Interviewer: The target is holo-[acyl-carrier-protein] synthase from Pseudomonadota: MIYGIGTDLVETSRITRLLEKYGERFARRLLTDEEWPEYAKSMQPAMFLAKRFAAKEALAKAFGTGIRHPVSLSHIGVTHDTLGKPYFKFHPELHTLVQNEGITRHHLSISDELNLACAFVILEK

The starting nanobody, numbered sequentially along its chain, is: QLQLVESGGGLVQAGGSMRLSCAASRNIRSFTAGWHRQAPGKQRELVAKIYLKSLYYADSVKGRFTISRDNTKNTVYLQMNSLKVEDTAVYYCAAHDHSVNKSYWGQGTQVTVSS

Predicted starting complex, target first:
């Protein structure tokens, strides 16, 4: 049974403007500590952040809450399995919400084309 | 199209210094610019990156190498100090255009550090 669905689109131009305005503080607020080493090495920082921003916004939409505690940027990690498939890794406080809402599985898909990142999230209960 | 041309490589004694230059055929102020190197028998590795005000250095070169750029000359630099034999590699300039999600590479310049 579907608990919720979320999608989000982020242009790299939005990310470059945020980086110009706020510097690395923006990236630090968007990314978990576990995500940071990969970001720091990326030759494509704007697309990296666009994908992560889109994924985390899509998740918040699937919850129906938007980005607000415990569905906060610092509680949402994005990682990949051995085949390169993306999935979420939740902070314990967010994991508690997931359990309390009866959410049993999630699905995450991330795509990019040119200067655009797209993410799609399904939460199952 | 963007073209990148490296210069400044060559032979240098261990402990010495060398500056690499990467001339771009047009303005790359909004691009990520970086230097990669590939030593014989090894994978190409990112050495240093500059994007806006953000800098990255590989642990193996921190404190010895400095990336910078001169936007009036469309040129990116790598200042390499306290060079070691293990810094011997072909050094490549790279730039990434975020607006079209496209990367560009130079042909590379050889740096050889002798003991």
């Amino acid at each position: 049974m579907i608990y919720g669905i979320g999608t989000d689109l982020v242009e790299t131009s939005r990310i470059t403007r945020l980086l110009e305005k706020y510097g690395e503080r923006f990236a630090r607020r968007l990314l978990t500590d576990e995500e940071w080493p990969e970001y720091a090495k990326s030759m494509q920082p704007a697309m990296f952040l666009a994908k992560r921003f889109a994924a985390k916004e899509a998740l918040a939409k699937a919850f129906g809450t938007g980005i607000r505690h415990p569905v906060s940027l610092s509680h949402i990690g994005v990682t990949h399995d051995t085949l390169g498939k993306p999935y979420f890794k939740f902070h314990p406080e967010l994991h508690t919400l997931v359990q309390n809402e009866g959410i049993t599985r999630h699905h995450l898909s991330i795509s990019d084309e040119l200067n655009l990142a797209c993410a799609f999230v399904i939460l199952e209960k | 199209q963007l073209q990148l041309v490296e210069s400044g490589g060559g032979l240098v004694q261990a402990g010495g210094s060398m500056r690499l230059s990467c001339a771009a055929s047009r303005n790359i102020r909004s691009f990520t610019a970086g230097w990669h190197r590939q030593a014989p028998g090894k994978q190409r590795e990112l050495v240093a990156k500059i994007y806006l005000k953000s800098l990255y250095y590989a642990d193996s070169v921190k404190g010895r190498f400095t990336i910078s750029r001169d936007n009036t000359k469309n040129t990116v630099y790598l200042q390499m100090n306290s060079l070691k034999v293990e810094d011997t590699a072909v050094y490549y300039c790279a730039a990434h255009d975020h607006s079209v999600n496209k990367s560009y590479w130079g042909q590379g310049t050889q740096v050889t550090v002798s003991s």

Designer: All structures and outcomes here are computed predictions, not measurements.

Interviewer: The first step changes binder Ser54 to Pro in CDR2, where the serine hydrogen-bonds to target Glu24. What happens?

Designer: The modelled interface deteriorates sharply, with no reliable placement of the nanobody. Proline removes the hydroxyl and constrains the backbone, and either could be responsible. The starting design remains the template, the best so far.

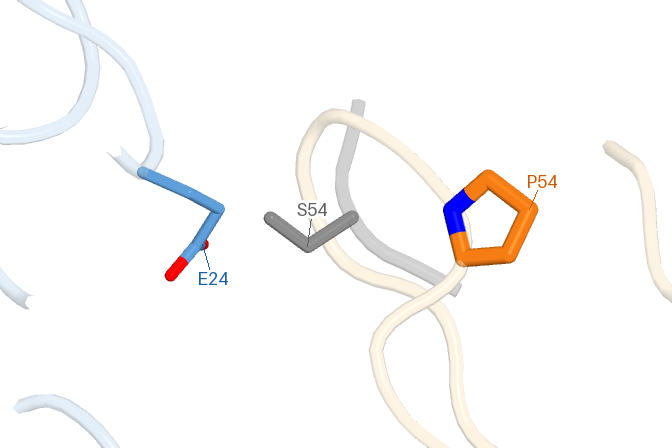
Binder Ser54 to Pro beside target Glu24, with the old side chain gray, the new one orange and the target blue. The close-ups each come from a single predicted structure, whose polar contacts are dashed; only those that persist from model to model count as bonds in the text.

Interviewer: What about binder Thr32 to Val in CDR1? The threonine rests against target Met43 and Pro45.

Designer: That is predicted to be helpful, and Val32 enters the template. It keeps both contacts, and a methyl in place of a hydroxyl may suit these nonpolar neighbours. Elsewhere, binder His98 gains a hydrogen bond to the target's Ala46 backbone, while binder Tyr51 leaves target Leu19.

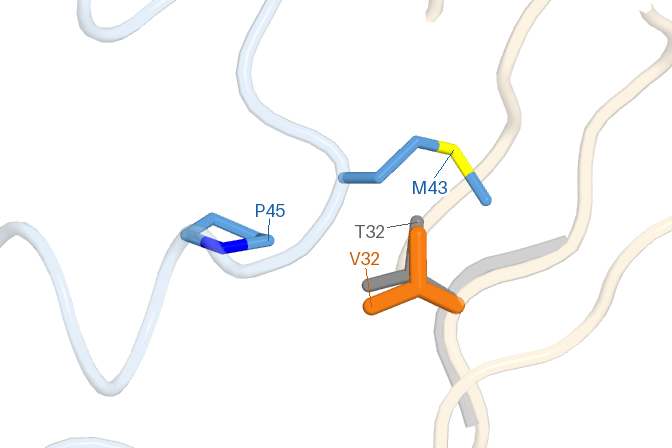
Binder Thr32 to Val, with target Met43 and Pro45.

Interviewer: Next come binder Tyr51 to Ile in CDR2 and His98 to Asn in CDR3. What do the old residues touch?

Designer: Tyr51 hydrogen-bonds to target Thr16 and meets Pro45. His98 lies along target Gln44, Pro45 and Ala46, with hydrogen bonds to Thr12 and Ala46. The pair is predicted to be very harmful, leaving no dependable pose. Losing the aromatic rings may matter, but this step cannot separate the substitutions.

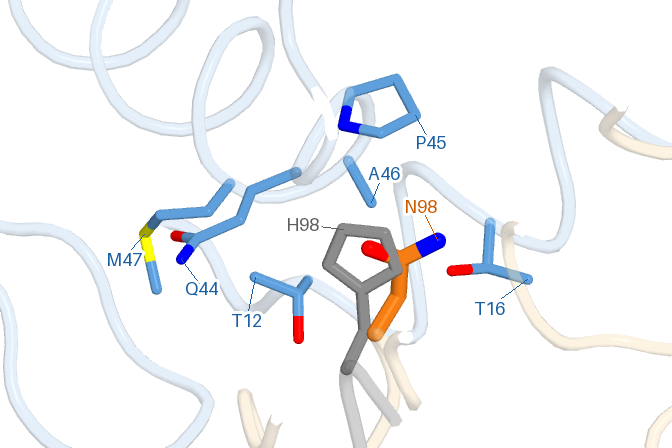
Binder His98 to Asn near target Thr12, Gln44, Pro45 and Ala46.

Interviewer: Suppose binder His98 to Asn comes with Val32 to Thr and Ser99 to Ala. That CDR3 serine only grazes target Asn115.

Designer: The combination is predicted to be harmless but no better, so the template stays. Thr32 keeps valine's partners, Asn98 retains histidine's hydrogen bonds without touching target Gln44, and the Ala99 backbone bonds to target Thr12. Asparagine's acceptability here casts suspicion on the earlier loss of binder Tyr51.

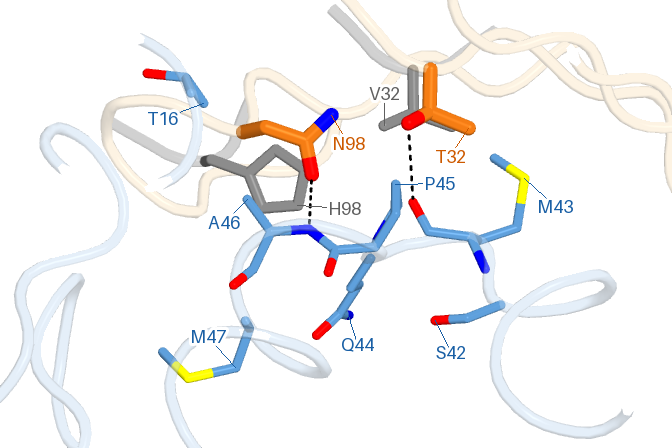
Binder His98 to Asn and Val32 to Thr, with target Met43, Pro45 and Ala46.

Interviewer: How about binder Tyr51 to Ile, Ala94 to Trp and His98 to Val? Ala94, in CDR3, brushes target Met43, and the other two share Pro45.

Designer: The modelled interface deteriorates greatly, and no convincing complex emerges. Tryptophan might crowd the site while the other substitutions remove ring contacts, though none can be singled out.

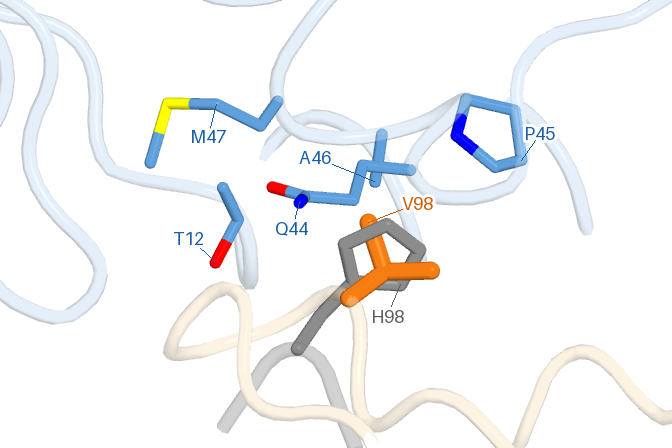
Binder His98 to Val, laid onto the earlier design's pose, near target Gln44, Pro45 and Ala46.

Interviewer: And binder Gly34 to Ala, Tyr51 to Thr and Val100 to Thr? Gly34 in CDR1 skims target Met43, Val100 in CDR3 skims Leu114, and Tyr51 meets Thr16 and Pro45.

Designer: Together they are predicted to be very harmful. With the pose uncertain, contacts offer no explanation, although replacing Tyr51 is a recurring suspect.

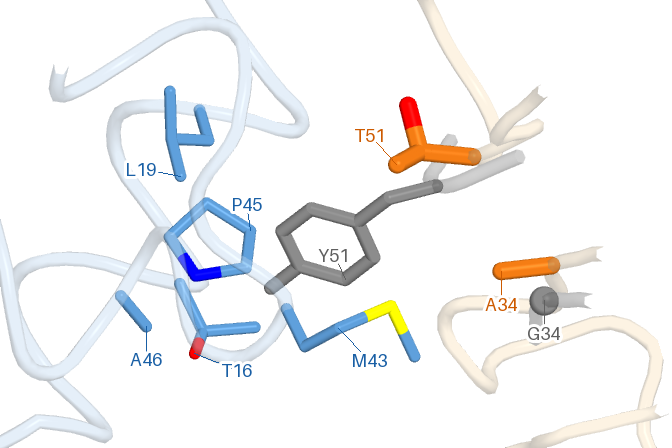
Binder Tyr51 to Thr and Gly34 to Ala, with target Thr16, Met43 and Pro45.

Interviewer: Now take binder Ser30 to Lys, Val32 to Thr and His98 to Asn. Ser30, in CDR1, has no lasting contact, while the others both touch target Pro45.

Designer: The modelled interface improves, and all three enter the template. Lys30 forms a salt bridge with target Glu20, Thr32 and Asn98 sit as in the fourth step, and binder Ser99 gains hydrogen bonds to target Thr12 and Thr16. The charge pair plausibly helps, but the fourth step also differs at position 99, so lysine's share is uncertain.

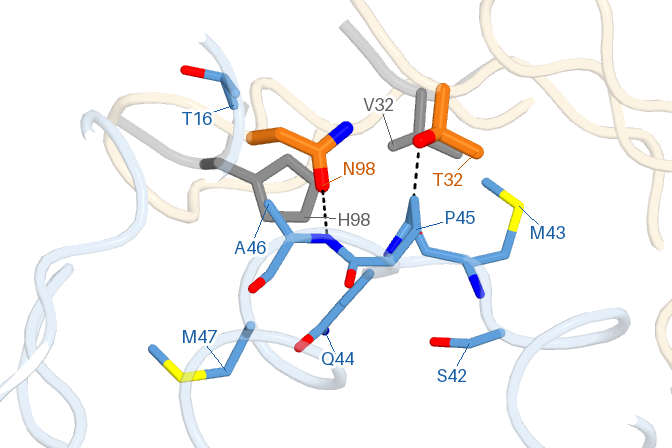
Binder His98 to Asn and Val32 to Thr beside target Thr16, Met43, Pro45 and Ala46.

Interviewer: What of binder Thr32 to Asp, Tyr51 to Lys and Ser54 to Asn? On the target, the threonine touches Met43 and Pro45, the tyrosine now Leu19 and Pro45, and the serine Glu24.

Designer: This set is predicted to be severely harmful, and the nanobody finds no settled position. Burying charges against a nonpolar patch is a likely cost.

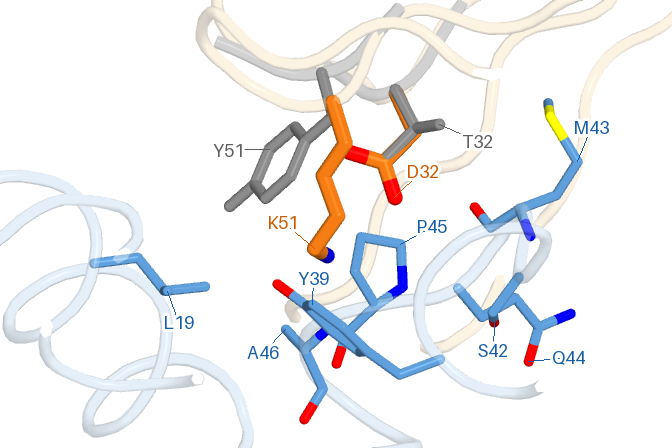
Binder Tyr51 to Lys and Thr32 to Asp, laid onto the earlier design's pose, with target Leu19, Met43 and Pro45.

Interviewer: Then binder Arg29 to Ala and Ser99 to Tyr? Arg29 in CDR1 has no stable partner, and Ser99 bonds to target Thr12 and Thr16.

Designer: The pair is predicted to be helpful and joins the template. Tyr99 keeps the backbone bond to target Thr12, lies along helical Ser13, Thr16, Arg17 and Glu20, and hydrogen-bonds to Glu20. Binder Asn98 also gains contact with target Thr16, while binder Lys30 loses its salt bridge. Broader coverage of the helix probably outweighs that loss, though Ala29 may contribute.

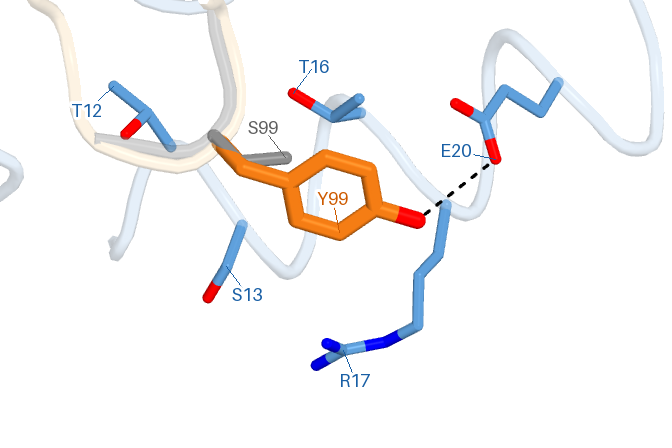
Binder Ser99 to Tyr, with target Thr12, Ser13, Thr16, Arg17 and Glu20.

Interviewer: Consider binder Lys49 to Tyr, Tyr56 to Gln and Ala94 to Ile. Where do they sit?

Designer: In CDR2, Lys49 hydrogen-bonds to the backbone of target Ala40 and Ser42, and Tyr56 rests on Ala40 and Lys41. Lys49 also touches target Met43, which Ala94 scarcely reaches. The modelled interface deteriorates drastically, without a trustworthy pose. Losing lysine's amino group, well suited to backbone carbonyls, is one possible cause.

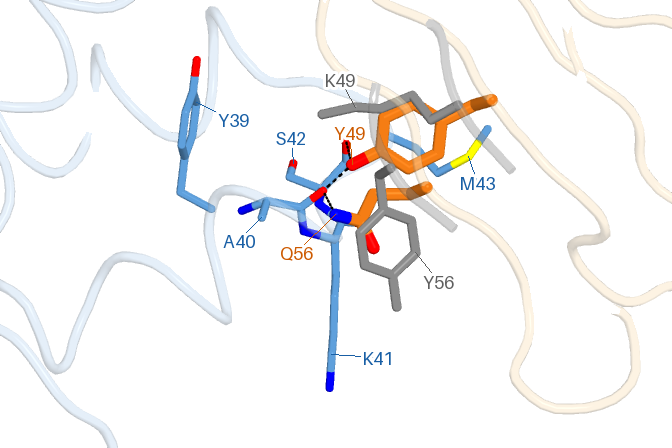
Binder Lys49 to Tyr and Tyr56 to Gln along target Tyr39 through Met43.

Interviewer: What does binder Tyr99 to Glu do alone, where the ring spans target Ser13, Thr16, Arg17 and Glu20?

Designer: It is predicted to be harmful. Glu99 bonds to target Thr12 and Thr16 and touches Ser13, but misses Arg17 and Glu20. Binder Lys30 regains its salt bridge without making up the difference, suggesting that this helix favors the broad ring over an acid near its own Glu20.

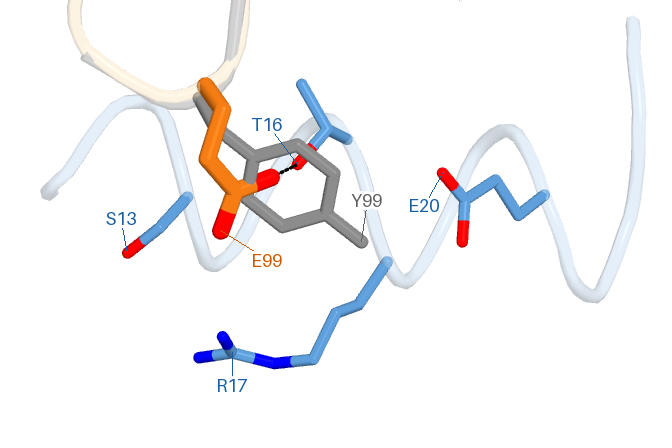
Binder Tyr99 to Glu beside target Ser13, Thr16, Arg17 and Glu20.

Interviewer: Further along the binder's CDR3, how do Val100 to Thr, Asn101 to Gln and Lys102 to Arg fare?

Designer: Val100 grazes target Thr12, Leu114 and Asn115. Asn101 touches target Met47 and Asn115 and bonds to the Leu114 backbone, while Lys102 has no regular partner. The modelled interface is essentially unchanged in quality, so the template stands. Gln101 gains a hydrogen bond to target Thr12 as binder Asn98 and Tyr99 lose theirs, perhaps an even trade. Thr100 and Arg102 stay peripheral.

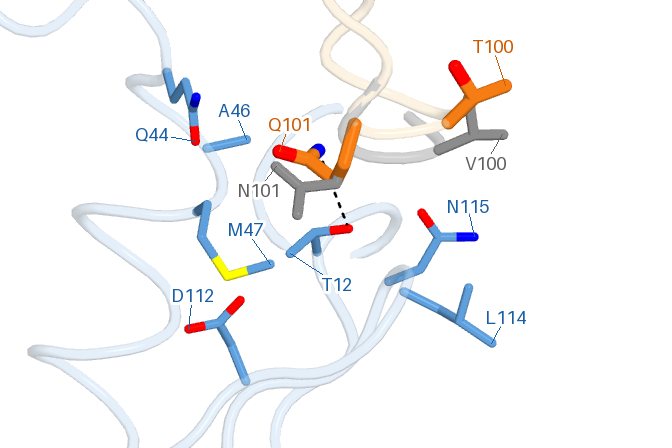
Binder Asn101 to Gln and Val100 to Thr near target Thr12, Met47, Leu114 and Asn115.

Interviewer: And binder Asn98 to Leu? The asparagine nestles against target Thr16, Pro45 and Ala46, bonding through its backbone to Thr12 and Thr16 and through its side chain to Ala46.

Designer: The modelled interface deteriorates sharply. Leu98 nestles against the same residues but makes none of those hydrogen bonds, and binder Tyr99 loses its bond to target Thr12. Since leucine is similar in size, the position probably needs a polar group.

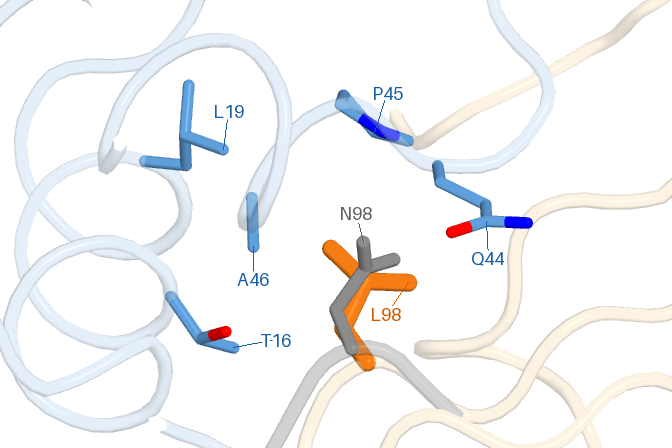
Binder Asn98 to Leu, with target Thr16, Pro45 and Ala46.

Interviewer: What about binder Thr32 to Ser and Tyr51 to Glu? Between them, the old residues cover target Leu19, Met43 and Pro45.

Designer: These are predicted to be very harmful. Ser32 loses target Met43 and hardly reaches Pro45, Glu51 keeps only Pro45, and binder Leu52 comes away from target Leu19 and Glu20. Reduced nonpolar coverage is the likely reason, and either substitution could contribute.

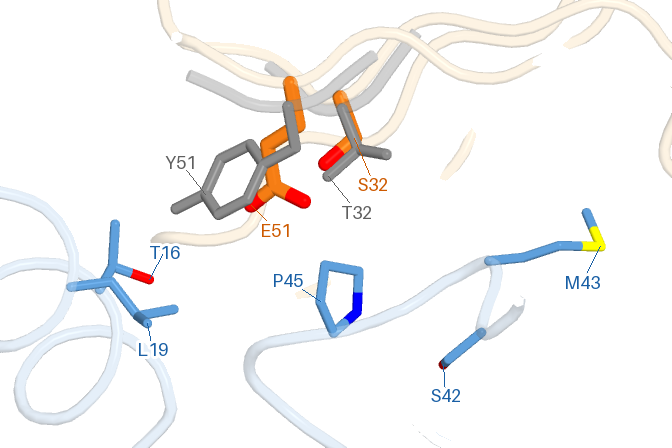
Binder Tyr51 to Glu and Thr32 to Ser beside target Leu19, Met43 and Pro45.

Interviewer: Suppose binder Tyr56 to Gln and Ala94 to Ile come with Asn98 to Tyr. On the target, the old residues respectively meet Ala40 and Lys41, brush Met43, and bond to Thr12, Thr16 and Ala46.

Designer: The modelled interface deteriorates greatly, with no credible arrangement. Tyrosine may be too large at 98, but the other two substitutions also appear in an earlier harmful set, so the cause is unresolved.

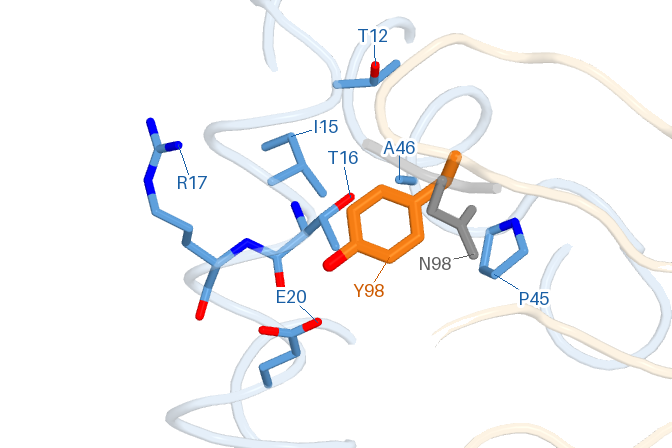
Binder Asn98 to Tyr, laid onto the earlier design's pose, near target Thr12, Thr16, Pro45 and Ala46.

Interviewer: How about binder Asn98 to His, Val100 to Thr and Asn101 to Gln? Asn98 has those same bonds, and the other two lie by target Leu114 and Asn115.

Designer: That is predicted to be harmful. His98 adds contact with target Gln44 but lacks asparagine's hydrogen bonds, while Gln101 bonds to target Thr12 and Asn115. The substitutions at 100 and 101 appear tolerable in an earlier step, so histidine is the likelier cause, at least beside binder Tyr99.

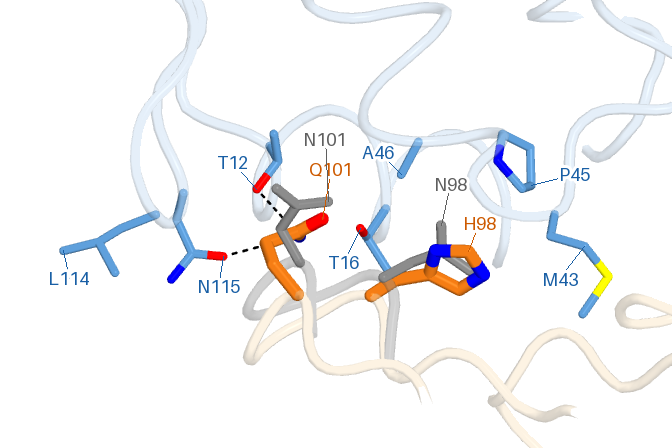
Binder Asn98 to His and Asn101 to Gln, with target Thr12, Thr16, Ala46 and Asn115.

Interviewer: Where does that leave the template?

Designer: The best design overall carries Arg29 to Ala, Ser30 to Lys, His98 to Asn and Ser99 to Tyr. Its modelled interface improves greatly on the start and is predicted with confidence. Its sequence is: QLQLVESGGGLVQAGGSMRLSCAASRNIAKFTAGWHRQAPGKQRELVAKIYLKSLYYADSVKGRFTISRDNTKNTVYLQMNSLKVEDTAVYYCAAHDNYVNKSYWGQGTQVTVSS

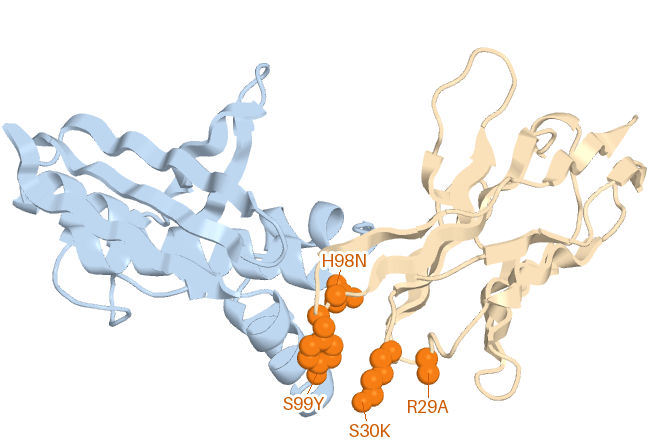
The whole final complex, with the target pale blue, the binder pale orange and side chains that differ from the start as orange spheres.

Interviewer: What does this target want from a binder?

Designer: The predictions favor a compact, hydrogen-bonding asparagine at binder position 98, between target Thr16 and Ala46, and a broad tyrosine at 99 along the helix from Ser13 to Glu20. They favor covering target Leu19, Met43 and Pro45 with binder Tyr51 and a threonine or valine at 32, and keeping binder Ser54 opposite target Glu24. Binder Lys49 and Tyr56 seem worth retaining around target Ala40, although they, like Tyr51, change only alongside other residues.

Binder positions 100 to 102 appear to accept conservative substitutions. The predictions disfavor proline at 54, leucine at 98 and glutamate at 99 and, less certainly, charges at 32 or 51 and bulk at 94.